One lysine stood out on the target, a copper-binding protein from Pseudomonadota. In the starting model it projected from a strand into a patch where acidic side chains of the antibody's heavy chain met a leucine of the light chain. All structures and outcomes here were computed rather than measured, so every statement about binding is a prediction.

Target sequence: MTFLARTLLAAWLAVSFAASSHAQATQTSASADEAMSSGEVRKIDRSAGKLTIKHGPLRNLGMGGMTMAFRVQDPAMLDAVQVGDRIRFVAEQPNGQLTVTRIEKQN

Starting antibody Fv: VH: QVQLQQSGAELMNPGASVKISCKSTGYSITDADIEWVKQRPGHGLEWMGEINPETGKANHNEKFKGKAIFTADASSNTAYMELSSLTSEDSAVYYCARRVDTPTEYDMYWGQGTLVTVSA VL: DVLMTQTPLSLPVSLGDQASISCRSSQTFLYSNGPINLEWYLQKPGQSPKLLIYKVSNLYSGVPDRVSGSGSGTDFTLKISRVEAEDLGVYYCFQRLLDRSTFGGGTKLEIK

Modelled complex:
Amino acid sequence: MTFLARTLLAAWLAVSFAASSHAQATQTSASADEAMSSGEVRKIDRSAGKLTIKHGPLRNLGMGGMTMAFRVQDPAMLDAVQVGDRIRFVAEQPNGQLTVTRIEKQN
Amino acid sequence: QVQLQQSGAELMNPGASVKISCKSTGYSITDADIEWVKQRPGHGLEWMGEINPETGKANHNEKFKGKAIFTADASSNTAYMELSSLTSEDSAVYYCARRVDTPTEYDMYWGQGTLVTVSA
Amino acid sequence: DVLMTQTPLSLPVSLGDQASISCRSSQTFLYSNGPINLEWYLQKPGQSPKLLIYKVSNLYSGVPDRVSGSGSGTDFTLKISRVEAEDLGVYYCFQRLLDRSTFGGGTKLEIK
């Protein structure tokens, strides 16, 4: 109940996370999935730091699907995708500016 | 002024293939997706799929995978749909349509339709 | 895939009547809970379809304000407050998703 339980939890979470309870990781993962949206990359503007995405619903923002430009939170995101890629992403609106805060290619 | 002009009516034999064109004027074909819609006589509208004319990537209604191929040619400002292995079930009017859906613009423009008749 | 069921299939009216057309989507995407791109089209004989309503309730340019759309979840409605001859034809609802879209079966609005 002591070192082995902590080591197993740490080993389980060391793949992706700091050590914590299984319930916390499950709740965090469910919340992140709920904020994820789907899209297709239509344009990459590296000089402006933007992605144009044809996206499905943005549930966290109450928006229907359309095609629009987003800023990226991390410029490295622009190098992680190509025009035509199907993606999963989180968009947020800090200070009123639509910004991609997470992005991953969809298989 | 945006227009989509489709090729004329086709009378086809069973088992043949047909290619329908959809020419854009007043707007570059690569600036929006082109959707394809089927309507059999006496039936409703059926979404067949769409193409991104810039990349050539298409999405199909599963019913039409293997039946329809979507292509586009930016130099002629024209999208195409090819139907293969024609049967009487393929006798229909086929529409192309252009959709714009951005924060500042929502538009939908339809071609005039192309009648395909598959005869014995 | 999403199924769109329209009722009624035929709606006979007199000019000046109020008309109401229903569209119900399948439950396939309820877990997404996001806004649905739900559109309404009118097709007159021998013509291409014409957009009337986009994103559930937004009136497309040039469409008279006697036409309205409403709904949420899986149930959507198109209403015409006073039917005129130019309103006759077949109405289609259309659910548009990122990589797939579906028409309803159509509702013919016609004179009694």

Residues were numbered sequentially along each chain, with H: marking the heavy chain, L: the light chain and no prefix the target. The lysine, Lys54, paired with H:Asp33 and H:Glu50. Nearby, CDR-H3 lay along Met66, Thr67 and Met68, while CDR-L3 reached Arg86. Each mutant was compared with the parent, the best design up to that point.

Mutant 1, H:Lys57Arg with L:Asp99His, was modelled as binding about as well as the parent. In CDR-H2, H:Lys57 had hydrogen-bonded to the Gly84 backbone, whereas the arginine packed against Arg86, bringing like charges together. In CDR-L3, histidine replaced a salt bridge to Arg86 with packing. H:Asn52 and L:Pro35 lost contacts, but H:Asn59 gained a hydrogen bond to Arg86, which may have compensated. Neither edit was kept.

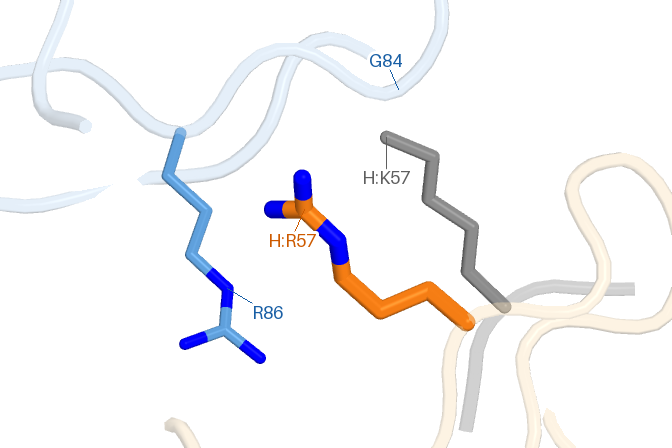
H:Lys57Arg beside Gly84 and Arg86, with the old side chain gray, the new one orange and target residues blue. The close-ups each come from a single predicted structure, whose polar contacts are dashed; the text counts only contacts that most of the models share.

Mutant 2, H:Tyr106Phe with L:Tyr31Leu, performed better against the target than the parent in the prediction. Position H:106 in CDR-H3 had no lasting target contact with either ring, and L:31 in CDR-L1 only grazed Arg59 before and after. L:Pro35 lost its packing on Gly64. These contacts did not explain the gain. Both edits went into the new parent.

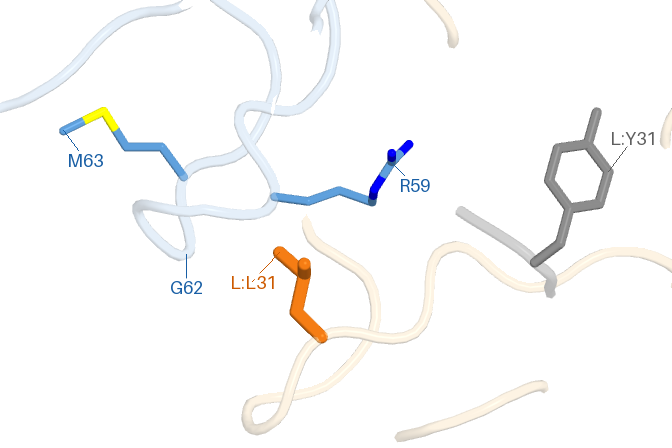
L:Tyr31Leu near Arg59, Gly62 and Met63, with the old binder superposed on the new pose.

Mutant 3, H:Asp101Ser with H:Pro103Ala, was flagged for a large predicted loss of affinity. In the parent's CDR-H3, H:Asp101 packed on Met66 and made a main-chain hydrogen bond with Thr67, while H:Pro103 lay against Met66 and Met68. The mutant could not be placed reliably. Smaller side chains may have covered the methionines poorly, and losing proline may have relaxed the loop. The parent stayed.

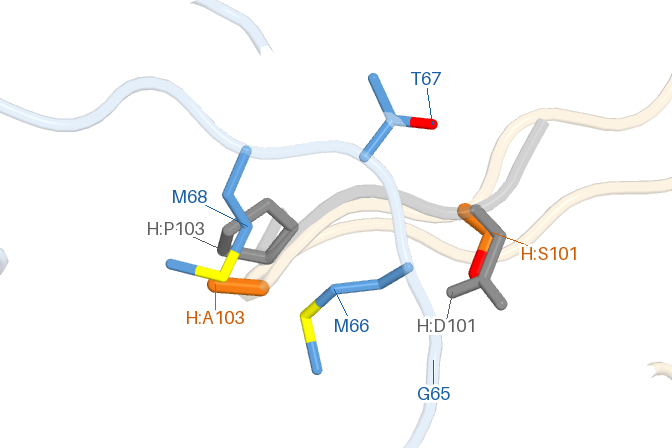
H:Asp101Ser and H:Pro103Ala alongside Gly65, Met66, Thr67 and Met68.

Engineered into the parent as mutant 4, H:Asp101Asn and L:Ile36Arg loosened the modelled binding. Asparagine kept the Met66 and Thr67 contacts and added a hydrogen bond to the Gly65 backbone. Position L:36 in CDR-L1 stayed clear of the target. L:Asn37 gained packing on Gly65, but L:Arg96 came close to Lys54. Both edits made the binder more positive, which may have suited this basic patch poorly. They were dropped.

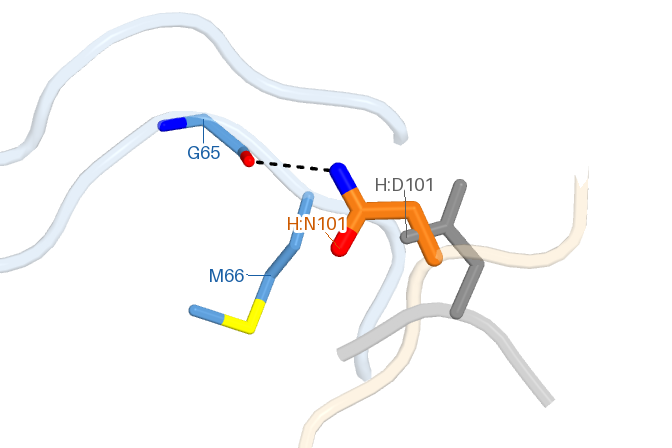
H:Asp101Asn next to Gly65 and Met66.

Relative to the parent, H:Asp33Gln with H:Pro103Asn in mutant 5 was predicted to strongly disfavor complex formation. H:Asp33, in CDR-H1, had formed salt bridges with Arg42 and Lys54, which neutral glutamine cannot do. Asparagine put a polar group where proline had met the greasy Met66 and Met68. No dependable pose emerged, and either edit could have been responsible. Neither was retained.

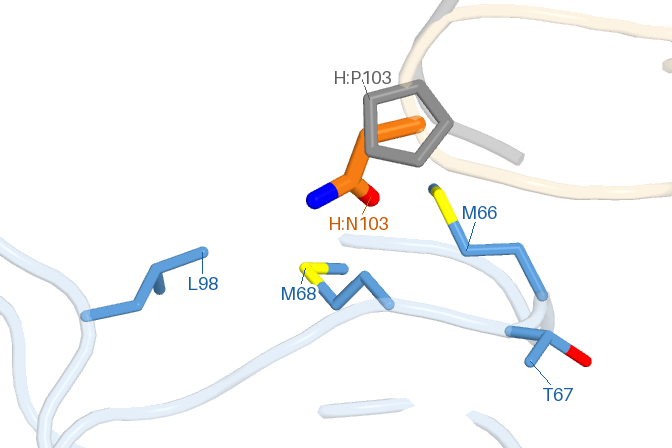
H:Pro103Asn near Met66, Thr67 and Met68, with the mutant superposed on the parent's pose.

In mutant 6, carrying H:Asp101Leu and L:Asp99Pro, the computed interaction was greatly weakened. The aspartates had engaged Met66 and Thr67 from CDR-H3 and Arg86 from CDR-L3, and their replacements had no trustworthy pose. Mutant 1 had tolerated losing the Arg86 salt bridge, so proline's backbone constraint or the change at H:101 seemed likelier causes. The parent was unchanged.

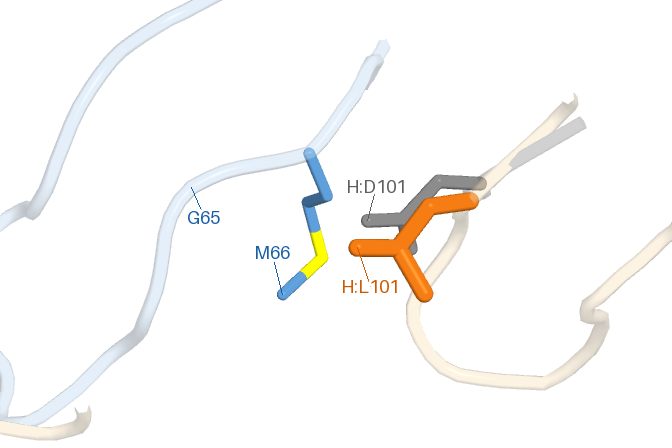
H:Asp101Leu beside Gly65 and Met66.

For mutant 7, H:Asp33Tyr with L:Phe29Val, the model indicated severely impaired binding. L:Phe29 in CDR-L1 had made no steady target contact, though it may have supported its loop. Tyrosine put a bulky neutral ring in place of the carboxylate serving Arg42 and Lys54. The pose was uncertain, as in mutant 5, suggesting a need for charge at H:33. Both edits were discarded.

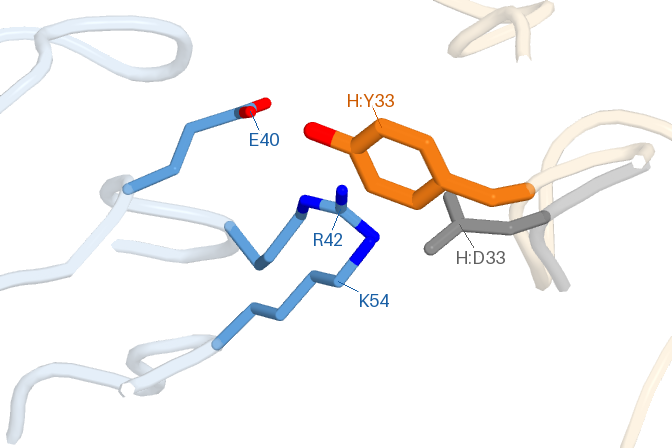
H:Asp33Tyr near Glu40, Arg42 and Lys54, with the mutant superposed on the parent's pose.

Mutant 8, combining H:Thr55Val, H:Arg99Thr, L:Leu30Glu and L:Leu59Arg, outperformed the parent in the prediction. In CDR-H2, threonine had only brushed Glu40 and Gly84, whereas valine packed on Val83 and Gly84. Exchanging a hydroxyl for a methyl plausibly suited that nonpolar spot. L:Leu98 also picked up packing on Arg86. The other edits, in CDR-H3, CDR-L1 and CDR-L2, made no persistent target contact, but indirect effects could not be excluded. All four were carried forward.

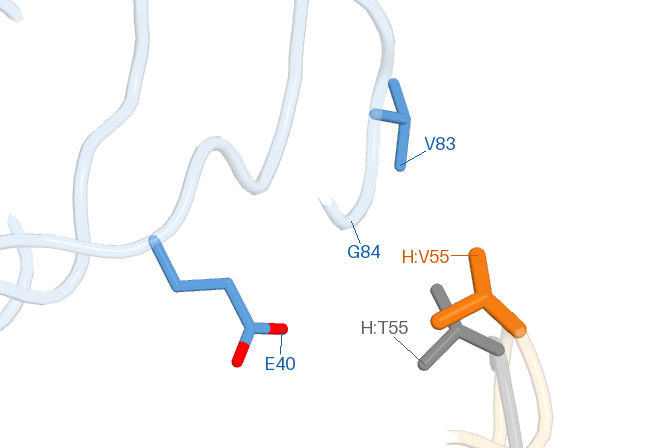
H:Thr55Val beside Glu40, Val83 and Gly84.

Mutant 9, H:Asp101Asn with L:Asn37Gln, drew a flag for a predicted affinity loss. H:Asn101 again preserved the Met66 and Thr67 contacts and hydrogen-bonded to Gly65. In CDR-L1, L:Asn37 had made its own hydrogen bond to the Gly65 backbone, but glutamine merely packed there. The extra methylene may have carried the amide out of position. The parent stood.

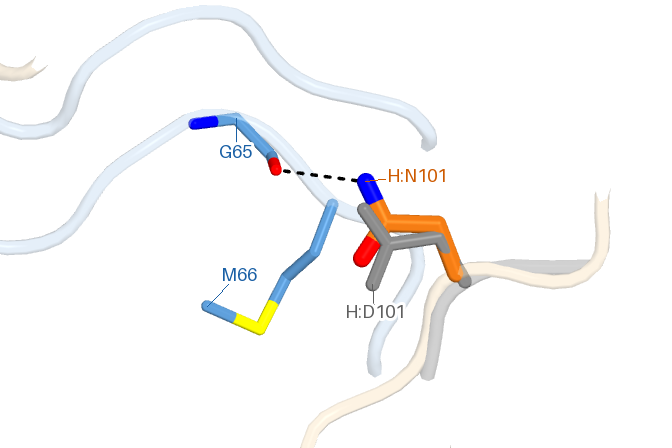
H:Asp101Asn with Gly65 and Met66.

Introduced together in mutant 10, L:Leu31Glu and L:Asn37Glu were expected to loosen binding. Position L:31 had no stable contact before or after, and L:Glu37 still hydrogen-bonded to the Gly65 backbone, so the contacts offered no clear explanation. Adding acids to a loop that already held L:Glu30 may have been costly. Neither edit was adopted.

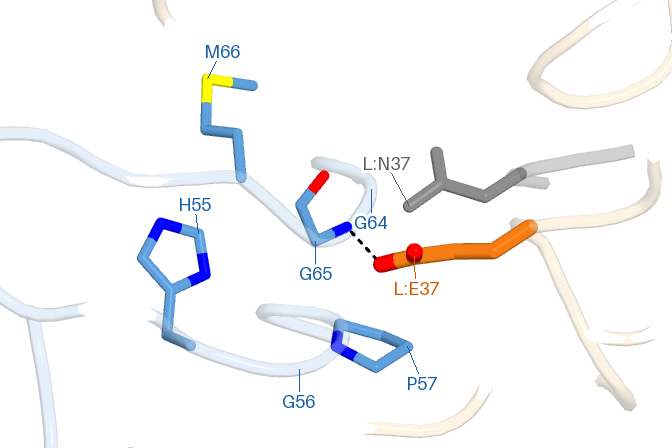
L:Asn37Glu near Gly56, Pro57, Gly64, Gly65 and Met66.

Compared with the parent, H:Asp101Gly with L:Gly34Pro in mutant 11 seemed in the model to disfavor the complex heavily. Glycine kept the main-chain bond to Thr67 but lost the Met66 packing. The proline in CDR-L1 newly packed on Ser38, Gly56 and Pro57, and the pose shifted. The heavy chain gained contacts with Arg42, Lys43 and Val83, while L:Asn37 lost its bond to Gly65 and L:Leu98 left His55. The new contacts apparently did not repay the old, and the mutant was set aside.

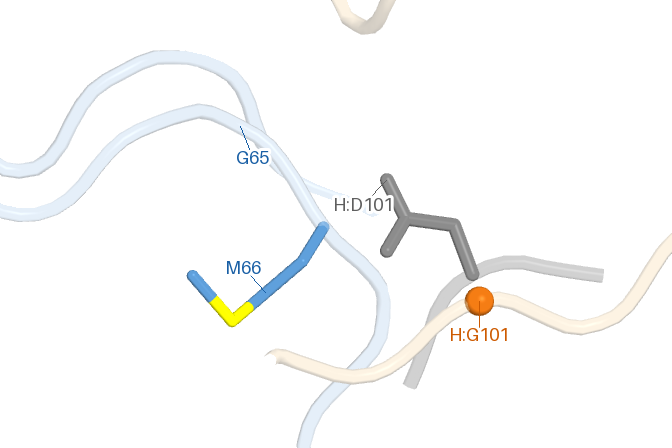
H:Asp101Gly beside Gly65 and Met66.

In mutant 12, with L:Asn33Gln and L:Leu98Ile, the predicted interaction was roughly preserved. Position L:33 in CDR-L1 traded packing on Arg59 for a main-chain hydrogen bond with it. In CDR-L3, isoleucine kept leucine's contacts with Gly39, Lys54 and His55 but gave up Ser38 and Arg86. The strand surface appeared to accept either aliphatic shape, although the new bond could have masked a cost. The parent was retained.

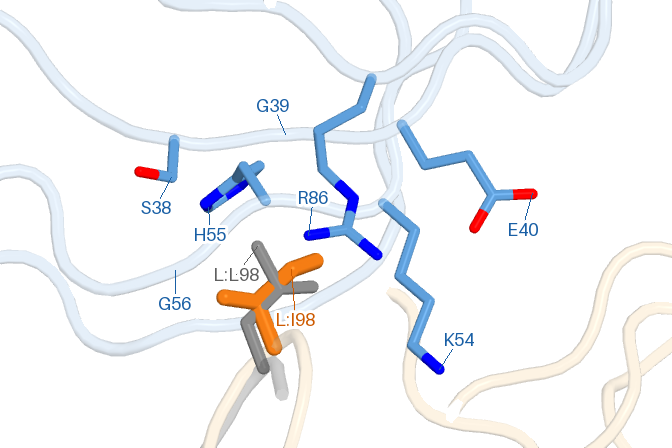
L:Leu98Ile near Ser38, Gly39, Lys54, His55 and Arg86.

For mutant 13, comprising H:Val55Thr, L:Asn33Asp, L:Asn37Glu and L:Leu97Ser, the calculation returned sharply impaired binding. Threonine gave up valine's packing on Val83 and Gly84, only skimming the former. L:Asp33 lost Arg59, and L:Glu37 scarcely reached Gly65. Position L:97 in CDR-L3 had no regular contact either way. The pose moved, bringing L:Ile36 onto Gly56 and Pro57, and H:Asn52 lost a hydrogen bond to Glu40. Several small losses probably added up, and the mutant was dropped.

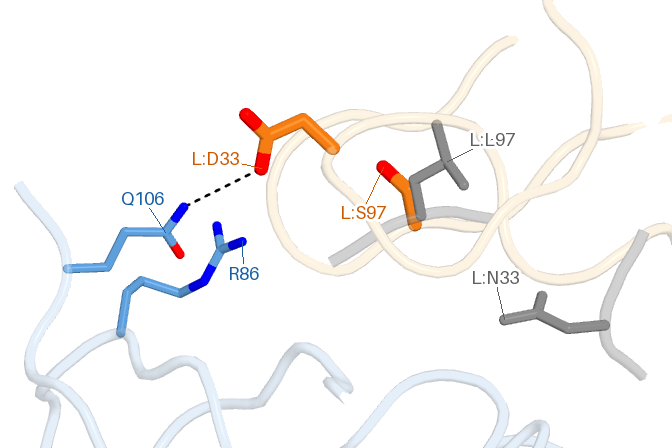
L:Asn33Asp and L:Leu97Ser with Arg86 and Gln106, the old binder superposed on the new pose.

Mutant 14, bearing H:Asp33Gly, H:Asp101Glu, H:Thr102Ile and L:Gly34Leu, was predicted to perform far worse than the parent. Glycine removed the partner of Arg42 and Lys54, and glutamate lengthened the side chain beside Met66. H:Thr102 had lightly touched Met66 and Thr67, while L:Gly34 had no steady contact. With so many edits and no reliable pose, this said little about whether charge alone sufficed at H:101. Nothing was kept.

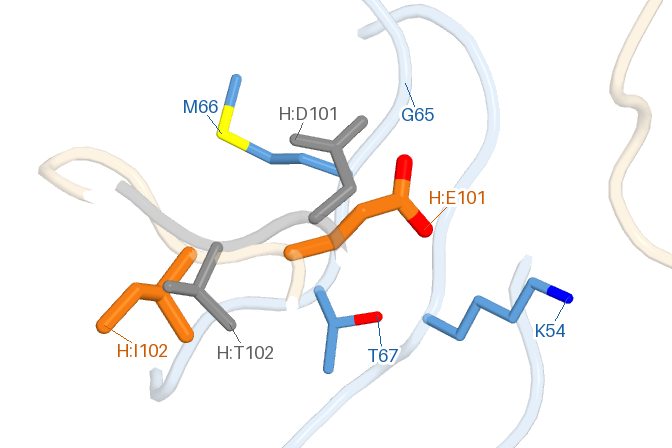
H:Asp101Glu and H:Thr102Ile near Lys54, Gly65, Met66 and Thr67.

Mutant 15, L:Phe29Leu with L:Asn37Tyr, was flagged for a steep drop in computed affinity. L:Phe29 had not engaged the target, whereas L:Asn37 had hydrogen-bonded to the Gly65 backbone. No convincing pose was found. Tyrosine may have been too large for that close approach, though shrinking L:Phe29, as in mutant 7, could also have unsettled CDR-L1. The parent remained.

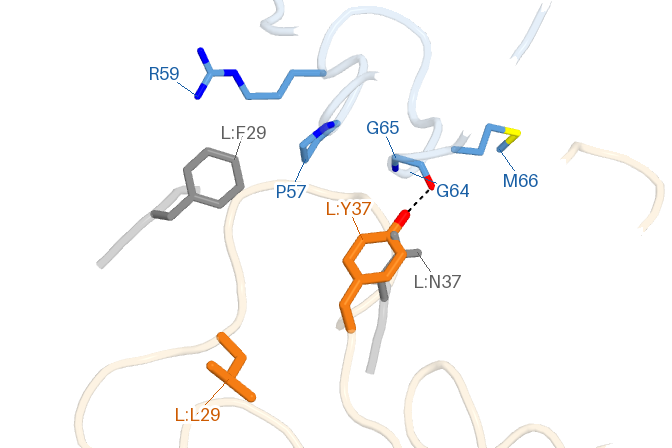
L:Asn37Tyr and L:Phe29Leu with Pro57, Arg59, Gly64, Gly65 and Met66.

Built into the parent as mutant 16, H:Val55Ile and L:Asn33Thr left modelled binding about the same. Isoleucine still packed on Val83 but no longer on Gly84. Threonine lost the packing on Arg59, and H:Asn52 lost its bond to Glu40. These contacts appeared dispensable while a nonpolar side chain still met Val83. The edits were not carried forward.

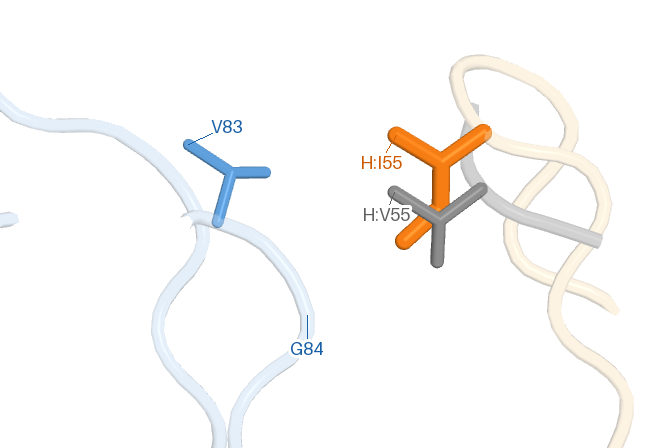
H:Val55Ile beside Val83 and Gly84.

Relative to the parent, L:Ser32Lys with L:Leu97Ser in mutant 17 was predicted to favor complex formation. In CDR-L1, serine had no consistent contact in the parent, and lysine only grazed Arg59. Position L:97 stayed away from the target. The contacts left the gain unexplained. L:Leu97Ser had also appeared in mutant 13, so its presence alone did not decide an outcome. This mutant became the parent.

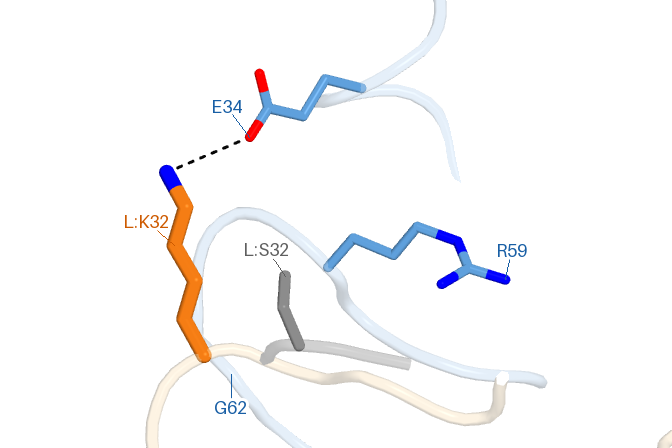
L:Ser32Lys near Glu34, Arg59 and Gly62, with the old binder superposed on the new pose.

In mutant 18, with H:Asp101Asn and L:Arg100Leu, the modelled interaction was much weakened. Asparagine again kept the Met66 and Thr67 contacts and added the Gly65 bond. Position L:100 in CDR-L3 had no steady contact with either side chain, but neighboring L:Leu98 lost its packing on Gly39, hinting at a disturbed loop. H:Asp101Asn had now accompanied losses with three different partners, which implicated it without isolating it. Both edits were rejected.

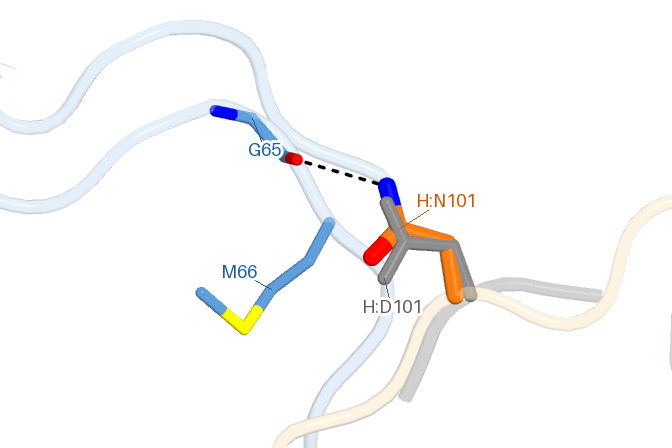
H:Asp101Asn against Gly65 and Met66.

The best design overall was mutant 17, predicted to bind far better than the start, with a confidently modelled interface. It carried H:Thr55Val, H:Arg99Thr, H:Tyr106Phe, L:Leu30Glu, L:Tyr31Leu, L:Ser32Lys, L:Leu59Arg and L:Leu97Ser.

Final sequence: VH: QVQLQQSGAELMNPGASVKISCKSTGYSITDADIEWVKQRPGHGLEWMGEINPEVGKANHNEKFKGKAIFTADASSNTAYMELSSLTSEDSAVYYCARTVDTPTEFDMYWGQGTLVTVSA VL: DVLMTQTPLSLPVSLGDQASISCRSSQTFELKNGPINLEWYLQKPGQSPKLLIYKVSNRYSGVPDRVSGSGSGTDFTLKISRVEAEDLGVYYCFQRSLDRSTFGGGTKLEIK

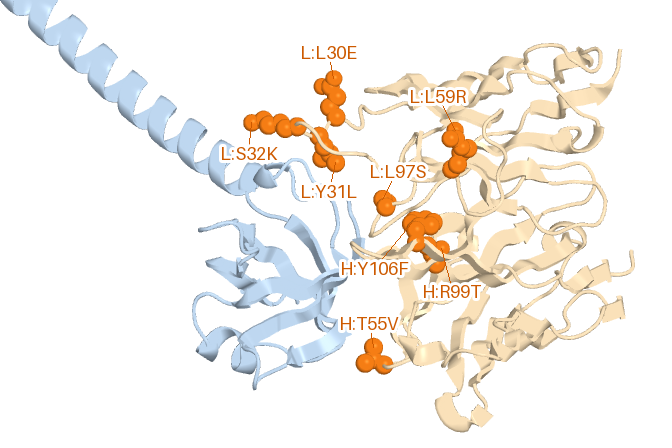
The whole final complex, with the target pale blue, the binder pale orange and side chains that differ from the start as orange spheres.

The predictions favored a binder that met the basic strands with acids: H:Asp33 against Arg42 and Lys54, and H:Glu50, which was never varied, against Lys54. Along Met66 to Met68 they favored aspartate at H:101, with its main chain bonded to Thr67, and proline at H:103. They also favored a short amide at L:37 for the Gly65 backbone, an aliphatic residue at L:98 over Gly39 and Lys54, and valine or isoleucine at H:55 against Val83. The H:Lys57 bond to Gly84 and the L:Asp99 salt bridge to Arg86 persisted in the best design but appeared replaceable.

The edits to avoid, by these predictions, were neutralizing H:Asp33, replacing H:Asp101 or H:Pro103, and enlarging L:Asn37. Changes to L:Phe29 and L:Gly34 also accompanied large losses. Because edits always came in groups, these were patterns rather than isolated effects. Every predicted gain left the central contact residues intact and came from edits around them.